Mutating a minibinder against ribonuclease VapC

The target is ribonuclease VapC from Cyanophyceae: MKALFDTNILVSAMIEAHPNHAISLPWIQRVRNKSISGYISTHSIAELYAVITRLPLPKPLSTQQVHDIIINNLESFHTVDLESADYLQVLKNVTHLNITGGGIYDAIIAQTAIKANVDILLTFNSKHFIRLGKHIAQLVKDPSVWKDIN

The starting design is an 85-residue minibinder: SEEEEEERLKRRARRVILEKLRALADAYSGSGANVFESFAEALVKAKNITLTRNDDEGTVRASVLNENGEVVLAMVLPEEELEQQ

The site on VapC has a polar patch around Asp6, Thr7, Asn8, Glu47 and Asn125, a largely nonpolar stretch from Ala50 to Pro58 that also carries Arg54, and a loop from Ala17 to Asn20. The binder meets it with the end of its first helix, a short loop and its second helix, while its strands reach target Pro56 and Pro58.

All structures and outcomes here are computed predictions, with nothing measured at the bench. Each round mutates the baseline, the best design so far, and is compared with it.

1. Tyr28 to Phe, in the binder's first helix, strengthens predicted binding and becomes the baseline. The tyrosine lies against target Ala50 and Val51 and hydrogen bonds to the Ala50 backbone. Phenylalanine gives up that bond, keeps the packing and also reaches target Arg54. The ring seems to be what matters, and the hydroxyl may not repay the cost of being taken out of water.

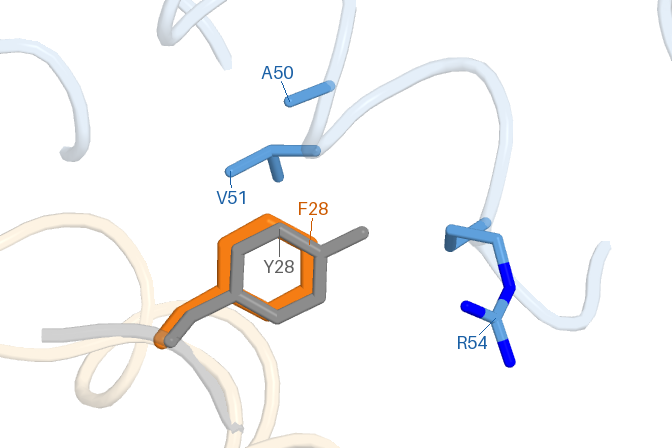
Tyr28 to Phe, with the old side chain in gray, the new one in orange, and target Ala50, Val51 and Arg54 in blue. Throughout, dashed lines are the polar contacts of just the one model drawn; some don't hold up in repeat predictions, and the text doesn't count them.

2. Phe28 to Leu weakens predicted binding, so the phenylalanine stays. Leucine holds on to target Val51 but lets go of Ala50 and Arg54. Further away, the backbone of binder Gly30 loses its hydrogen bond to target Asn125, and binder Phe39 leaves target Ala17. Being hydrophobic is apparently not enough, and a broad, flat ring probably covers this surface better than a branched chain.

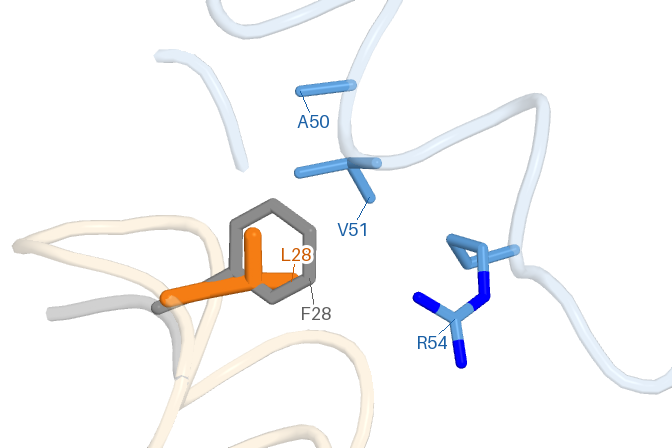
Phe28 to Leu, beside target Ala50, Val51 and Arg54.

3. With Ala27 to Glu, in the first helix, predicted binding is stronger, and the mutation is carried forward. The alanine has no lasting contact with VapC, whereas the longer, negatively charged glutamate forms a salt bridge with target Arg54. That is the likely source of the gain: the arginine now has a partner for its charge as well as binder side chains to lie against.

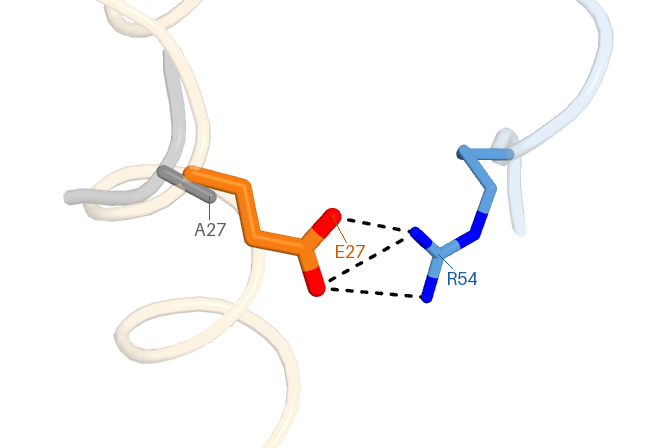
Ala27 to Glu, with target Arg54.

4. Lys20 to Arg, earlier in the same helix, leaves predicted binding about the same and is not kept. Neither side chain engages the target steadily, and the swap preserves the positive charge, so the interface has little to respond to.

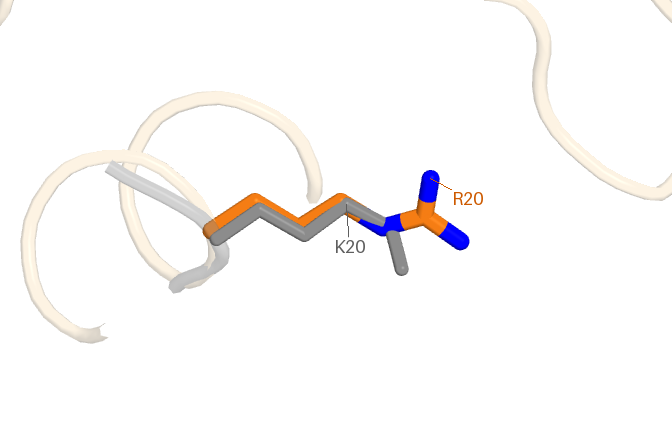
Lys20 to Arg, with no target residue near enough to draw.

5. Glu67 to Ala, in a loop between the binder's strands, makes no appreciable difference to predicted binding, and the baseline stands. The mutation removes a charge, but neither glutamate nor alanine has a regular partner on VapC.

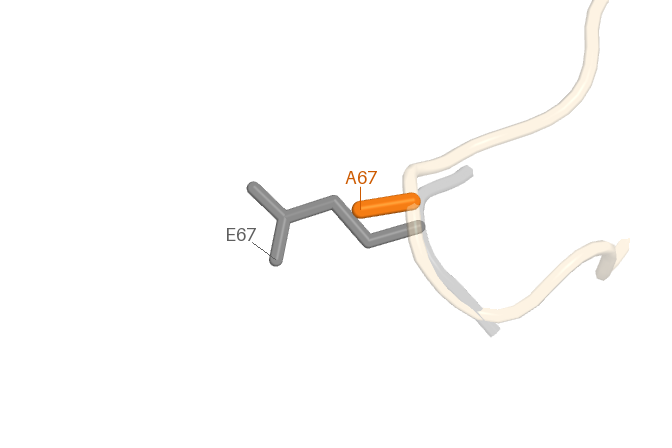
Glu67 to Ala, with no target residue in range.

6. Gly32 to Ala, near the start of the second helix, gives weaker predicted binding and is set aside. The glycine backbone hydrogen bonds to target Glu47, while alanine merely rests against that residue. Neighbouring binder Ser31 trades its hold on target Thr7 for new contacts with Asn8, Asp106 and Phe129, and the bond from binder Gly30 to target Asn125 goes. Even a methyl group seems enough to disturb this close approach.

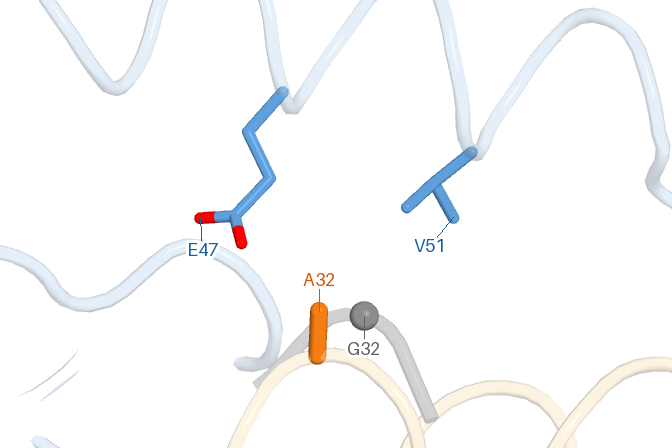
Gly32 to Ala, beside target Glu47 and Val51.

7. After Phe36 to Asp, in the second helix, predicted binding is far weaker, and the baseline is unchanged. The phenylalanine sits against target Val51, Arg54 and Leu55. Aspartate instead hydrogen bonds to target Asn20, and the whole binder shifts. Binder Ala33 and Asn34 find new hydrogen bonds in the polar patch, while Ser29, Gly30 and Ser31 lose contacts with target Gly102, Asn125 and Asp6, respectively. A small, charged group presumably cannot stand in for a ring on this nonpolar surface, and the new bonds do not compensate.

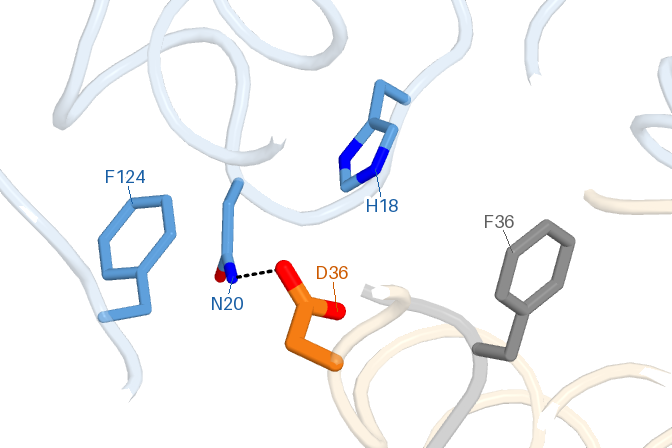
Phe36 to Asp, with the old binder laid onto the new pose and target His18, Asn20 and Phe124 drawn.

8. Thr50 to Arg in the binder's first strand, together with Val76 to Ile in its third, leaves predicted binding essentially level. Neither is kept. Both positions lack a steady contact with the target before and after, which fits the result, although the mutations are not tested separately.

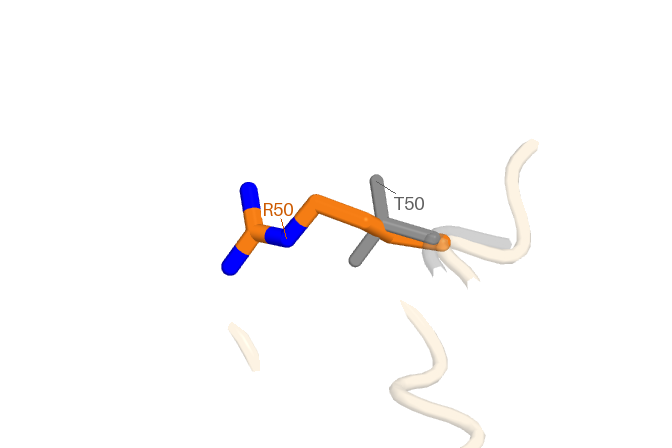
Thr50 to Arg, with no target residue close enough to show.

9. Phe28 to Leu, now on the baseline carrying Glu27, makes predicted binding much weaker and is dropped. This time leucine touches target Ala50 as well as Val51, but it still misses Arg54. Binder Ser29 comes away from target Gly102, Gly30 loses its bond to target Asn125, and Ser31 stops packing against target Asn8. Both leucine rounds point to the value of the ring, though the contacts do not clearly explain why this loss is larger.

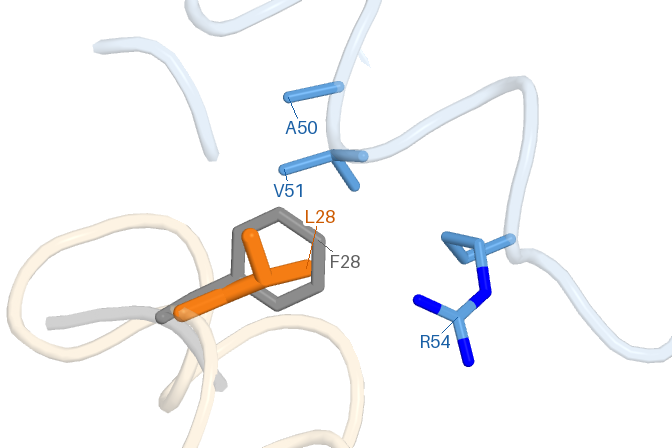
Phe28 to Leu, shown with target Ala50, Val51 and Arg54.

10. Ser31 to Tyr, at the start of the second helix, weakens predicted binding, so serine remains. The serine nestles into the polar patch, hydrogen bonding to target Asp6 and Asn8 and to the backbone of Thr7 and Asn8. Tyrosine exchanges all this for packing against target Glu47, Val51 and Tyr105. Binder Val35 and Ser38 gain contacts along target His18 to Asn20, but Ser29, Gly30 and Gly32 of the binder lose theirs with target Gly102, Asn125 and Glu47. The ring is probably too large to put its hydroxyl where serine's fits.

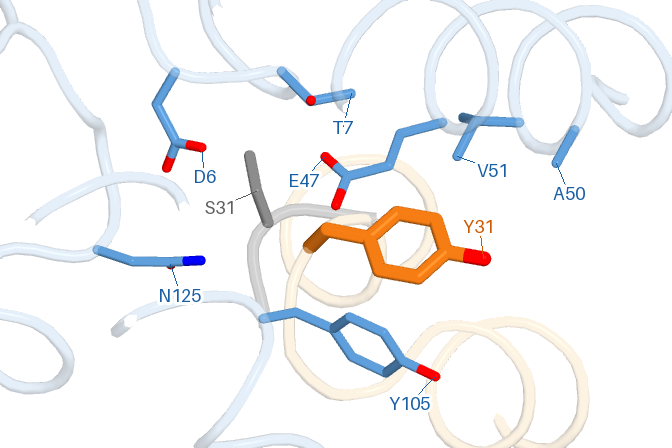
Ser31 to Tyr, among target Asp6, Thr7, Glu47, Ala50, Val51, Tyr105 and Asn125.

11. Gly32 to Tyr leaves predicted binding far weaker and is discarded. The binder can no longer be placed reliably on VapC, so there are no new contacts to interpret. Taken with the alanine result, this suggests there is little room for a side chain where the helix approaches target Glu47.

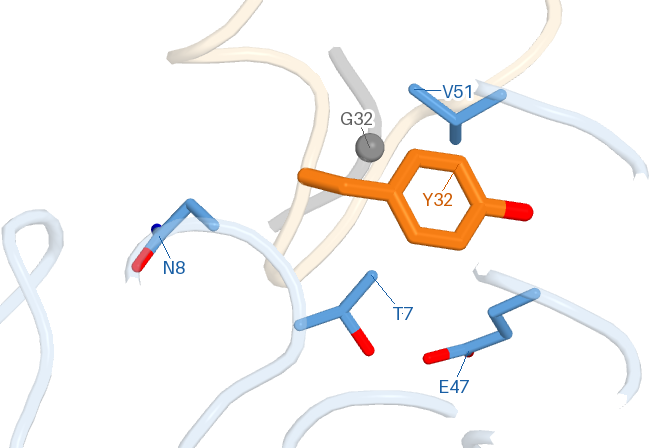
Gly32 to Tyr, with target Thr7, Asn8, Glu47 and Val51.

12. With Val71 to Gln, in the loop before the third strand, predicted binding is about the same, and valine stays. Both residues lean on target Pro58. The methylene groups of glutamine can plausibly supply the same modest packing, so this contact seems tolerant of a polar replacement.

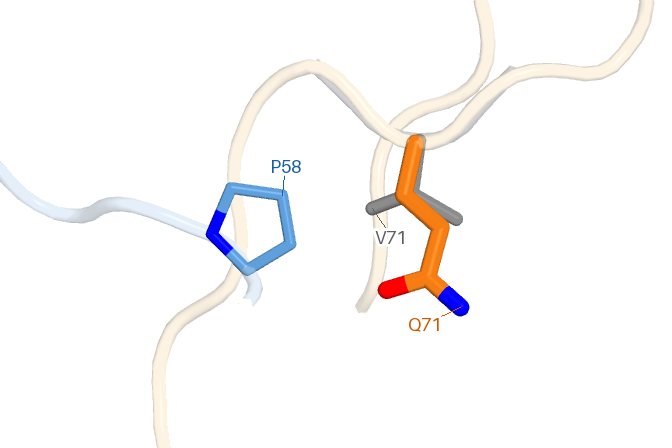
Val71 to Gln, next to target Pro58.

13. Ser38 to Asp in the second helix, paired with Glu79 to Leu in the third, gives weaker predicted binding, and both are left behind. The serine only grazes target His18, Pro19 and Asn20, whereas aspartate packs against His18 and hydrogen bonds to it. Meanwhile binder Gly30 loses its bond to target Asn125, and Ser31 its packing against target Asn8. Binder position 79 has no steady contact either way. The new bond may come at the expense of the fit at the polar patch, but the loss cannot be assigned to either mutation alone.

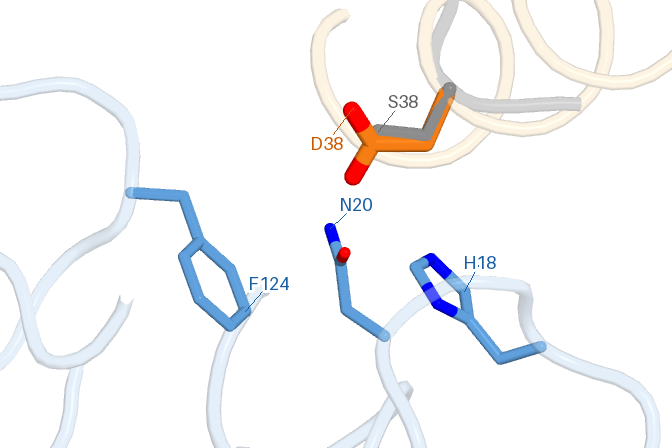
Ser38 to Asp, with target His18, Asn20 and Phe124.

14. Arg15 to Glu and Phe28 to Tyr, both in the first helix, together weaken predicted binding and are not adopted. Binder position 15 engages nothing on the target in either form. Tyrosine regains the hydrogen bond to the backbone of target Ala50 and loses the packing against Arg54. This mirrors the first round and makes the tyrosine the likelier cause, though the charge reversal could contribute.

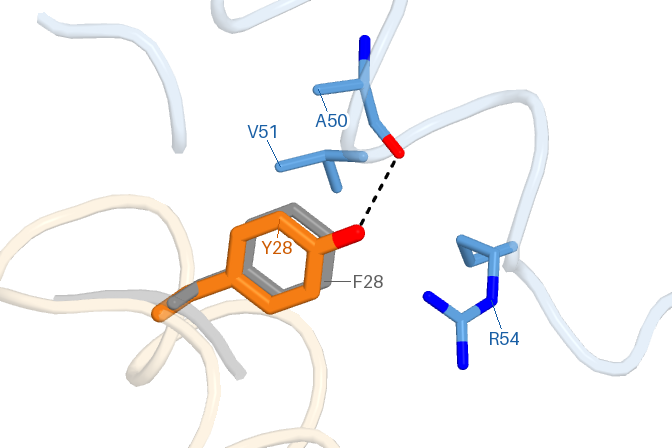
Phe28 to Tyr, beside target Ala50, Val51 and Arg54.

15. Ser29 to Gly, in the loop between the first two helices, combined with Glu67 to Ala, strengthens predicted binding. Both enter the baseline. The serine packs against target Gly102, while glycine only brushes it and Glu47. Binder position 67 still has no partner, and binder Ser31 loses its packing against target Asn8, so the contacts do not explain the gain. Since Glu67 to Ala alone changes little, the glycine is the likelier contributor, perhaps because it lets the loop turn with less strain.

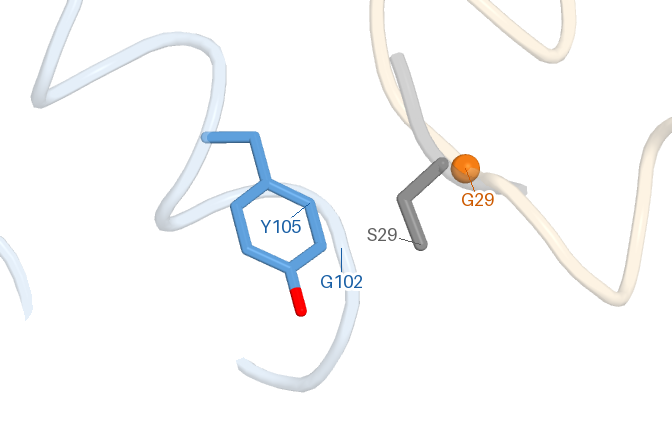
Ser29 to Gly, near target Gly102 and Tyr105.

16. Val64 to Ala, in the second strand, makes predicted binding stronger and is kept. Neither residue is in steady contact with VapC. Elsewhere, binder Phe39 gains packing against target Leu57, and binder Asn34 loses its hydrogen bond to target Asn8. The smaller side chain may let the binder settle differently, but any such effect is indirect and the contacts do not establish it.

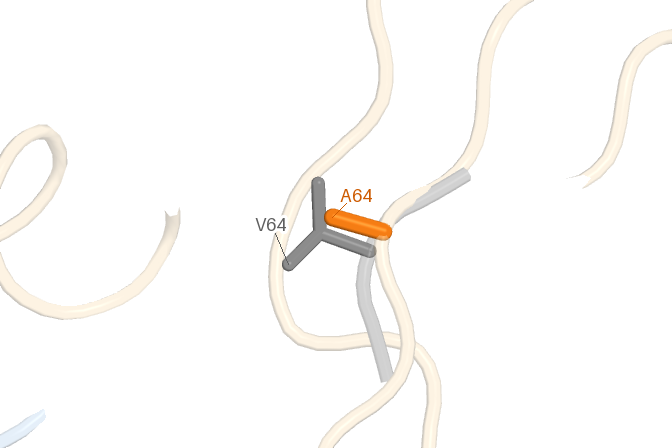
Val64 to Ala, with no target residue near enough to appear.

The best design carries Ala27 to Glu, Tyr28 to Phe, Ser29 to Gly, Val64 to Ala and Glu67 to Ala. Its predicted binding is far stronger than that of the starting design, and its interface is modelled with confidence.

Its sequence is: SEEEEEERLKRRARRVILEKLRALADEFGGSGANVFESFAEALVKAKNITLTRNDDEGTVRASALNANGEVVLAMVLPEEELEQQ

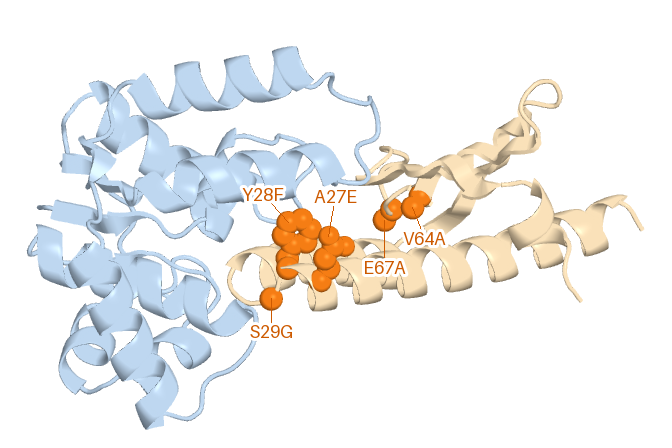
The final complex, with the target in pale blue, the binder in pale orange and the side chains that differ from the start as orange spheres.

Against VapC, the predictions favor aromatic rings on the surface around target Val51 and Arg54, supplied by binder Phe28 and Phe36, with an acidic side chain at position 27 to pair with the arginine. Binder Leu21, Leu24, Val35, Phe39 and Leu73 extend the nonpolar packing, while Ala74 and Arg61 hydrogen bond to the backbone of target Pro56 and Pro58, respectively. These supporting positions are never mutated, so their preferences remain untested.

At the polar patch, the predictions favor small binder residues: serine at 31 to hydrogen bond with target Asp6 and Asn8, glycine at 32 and probably glycine at 29. The backbone bond from binder Gly30 to target Asn125 looks worth preserving, since it disappears in most designs with weaker predicted binding. Away from the interface, alanine is favored over valine at binder position 64, while most other changes there do little. The things to avoid in the binder are leucine or tyrosine at 28, aspartate at 36 and added bulk at 31 or 32. An extra hydrogen bond is no assurance of stronger predicted binding when it costs packing or disturbs the fit nearby.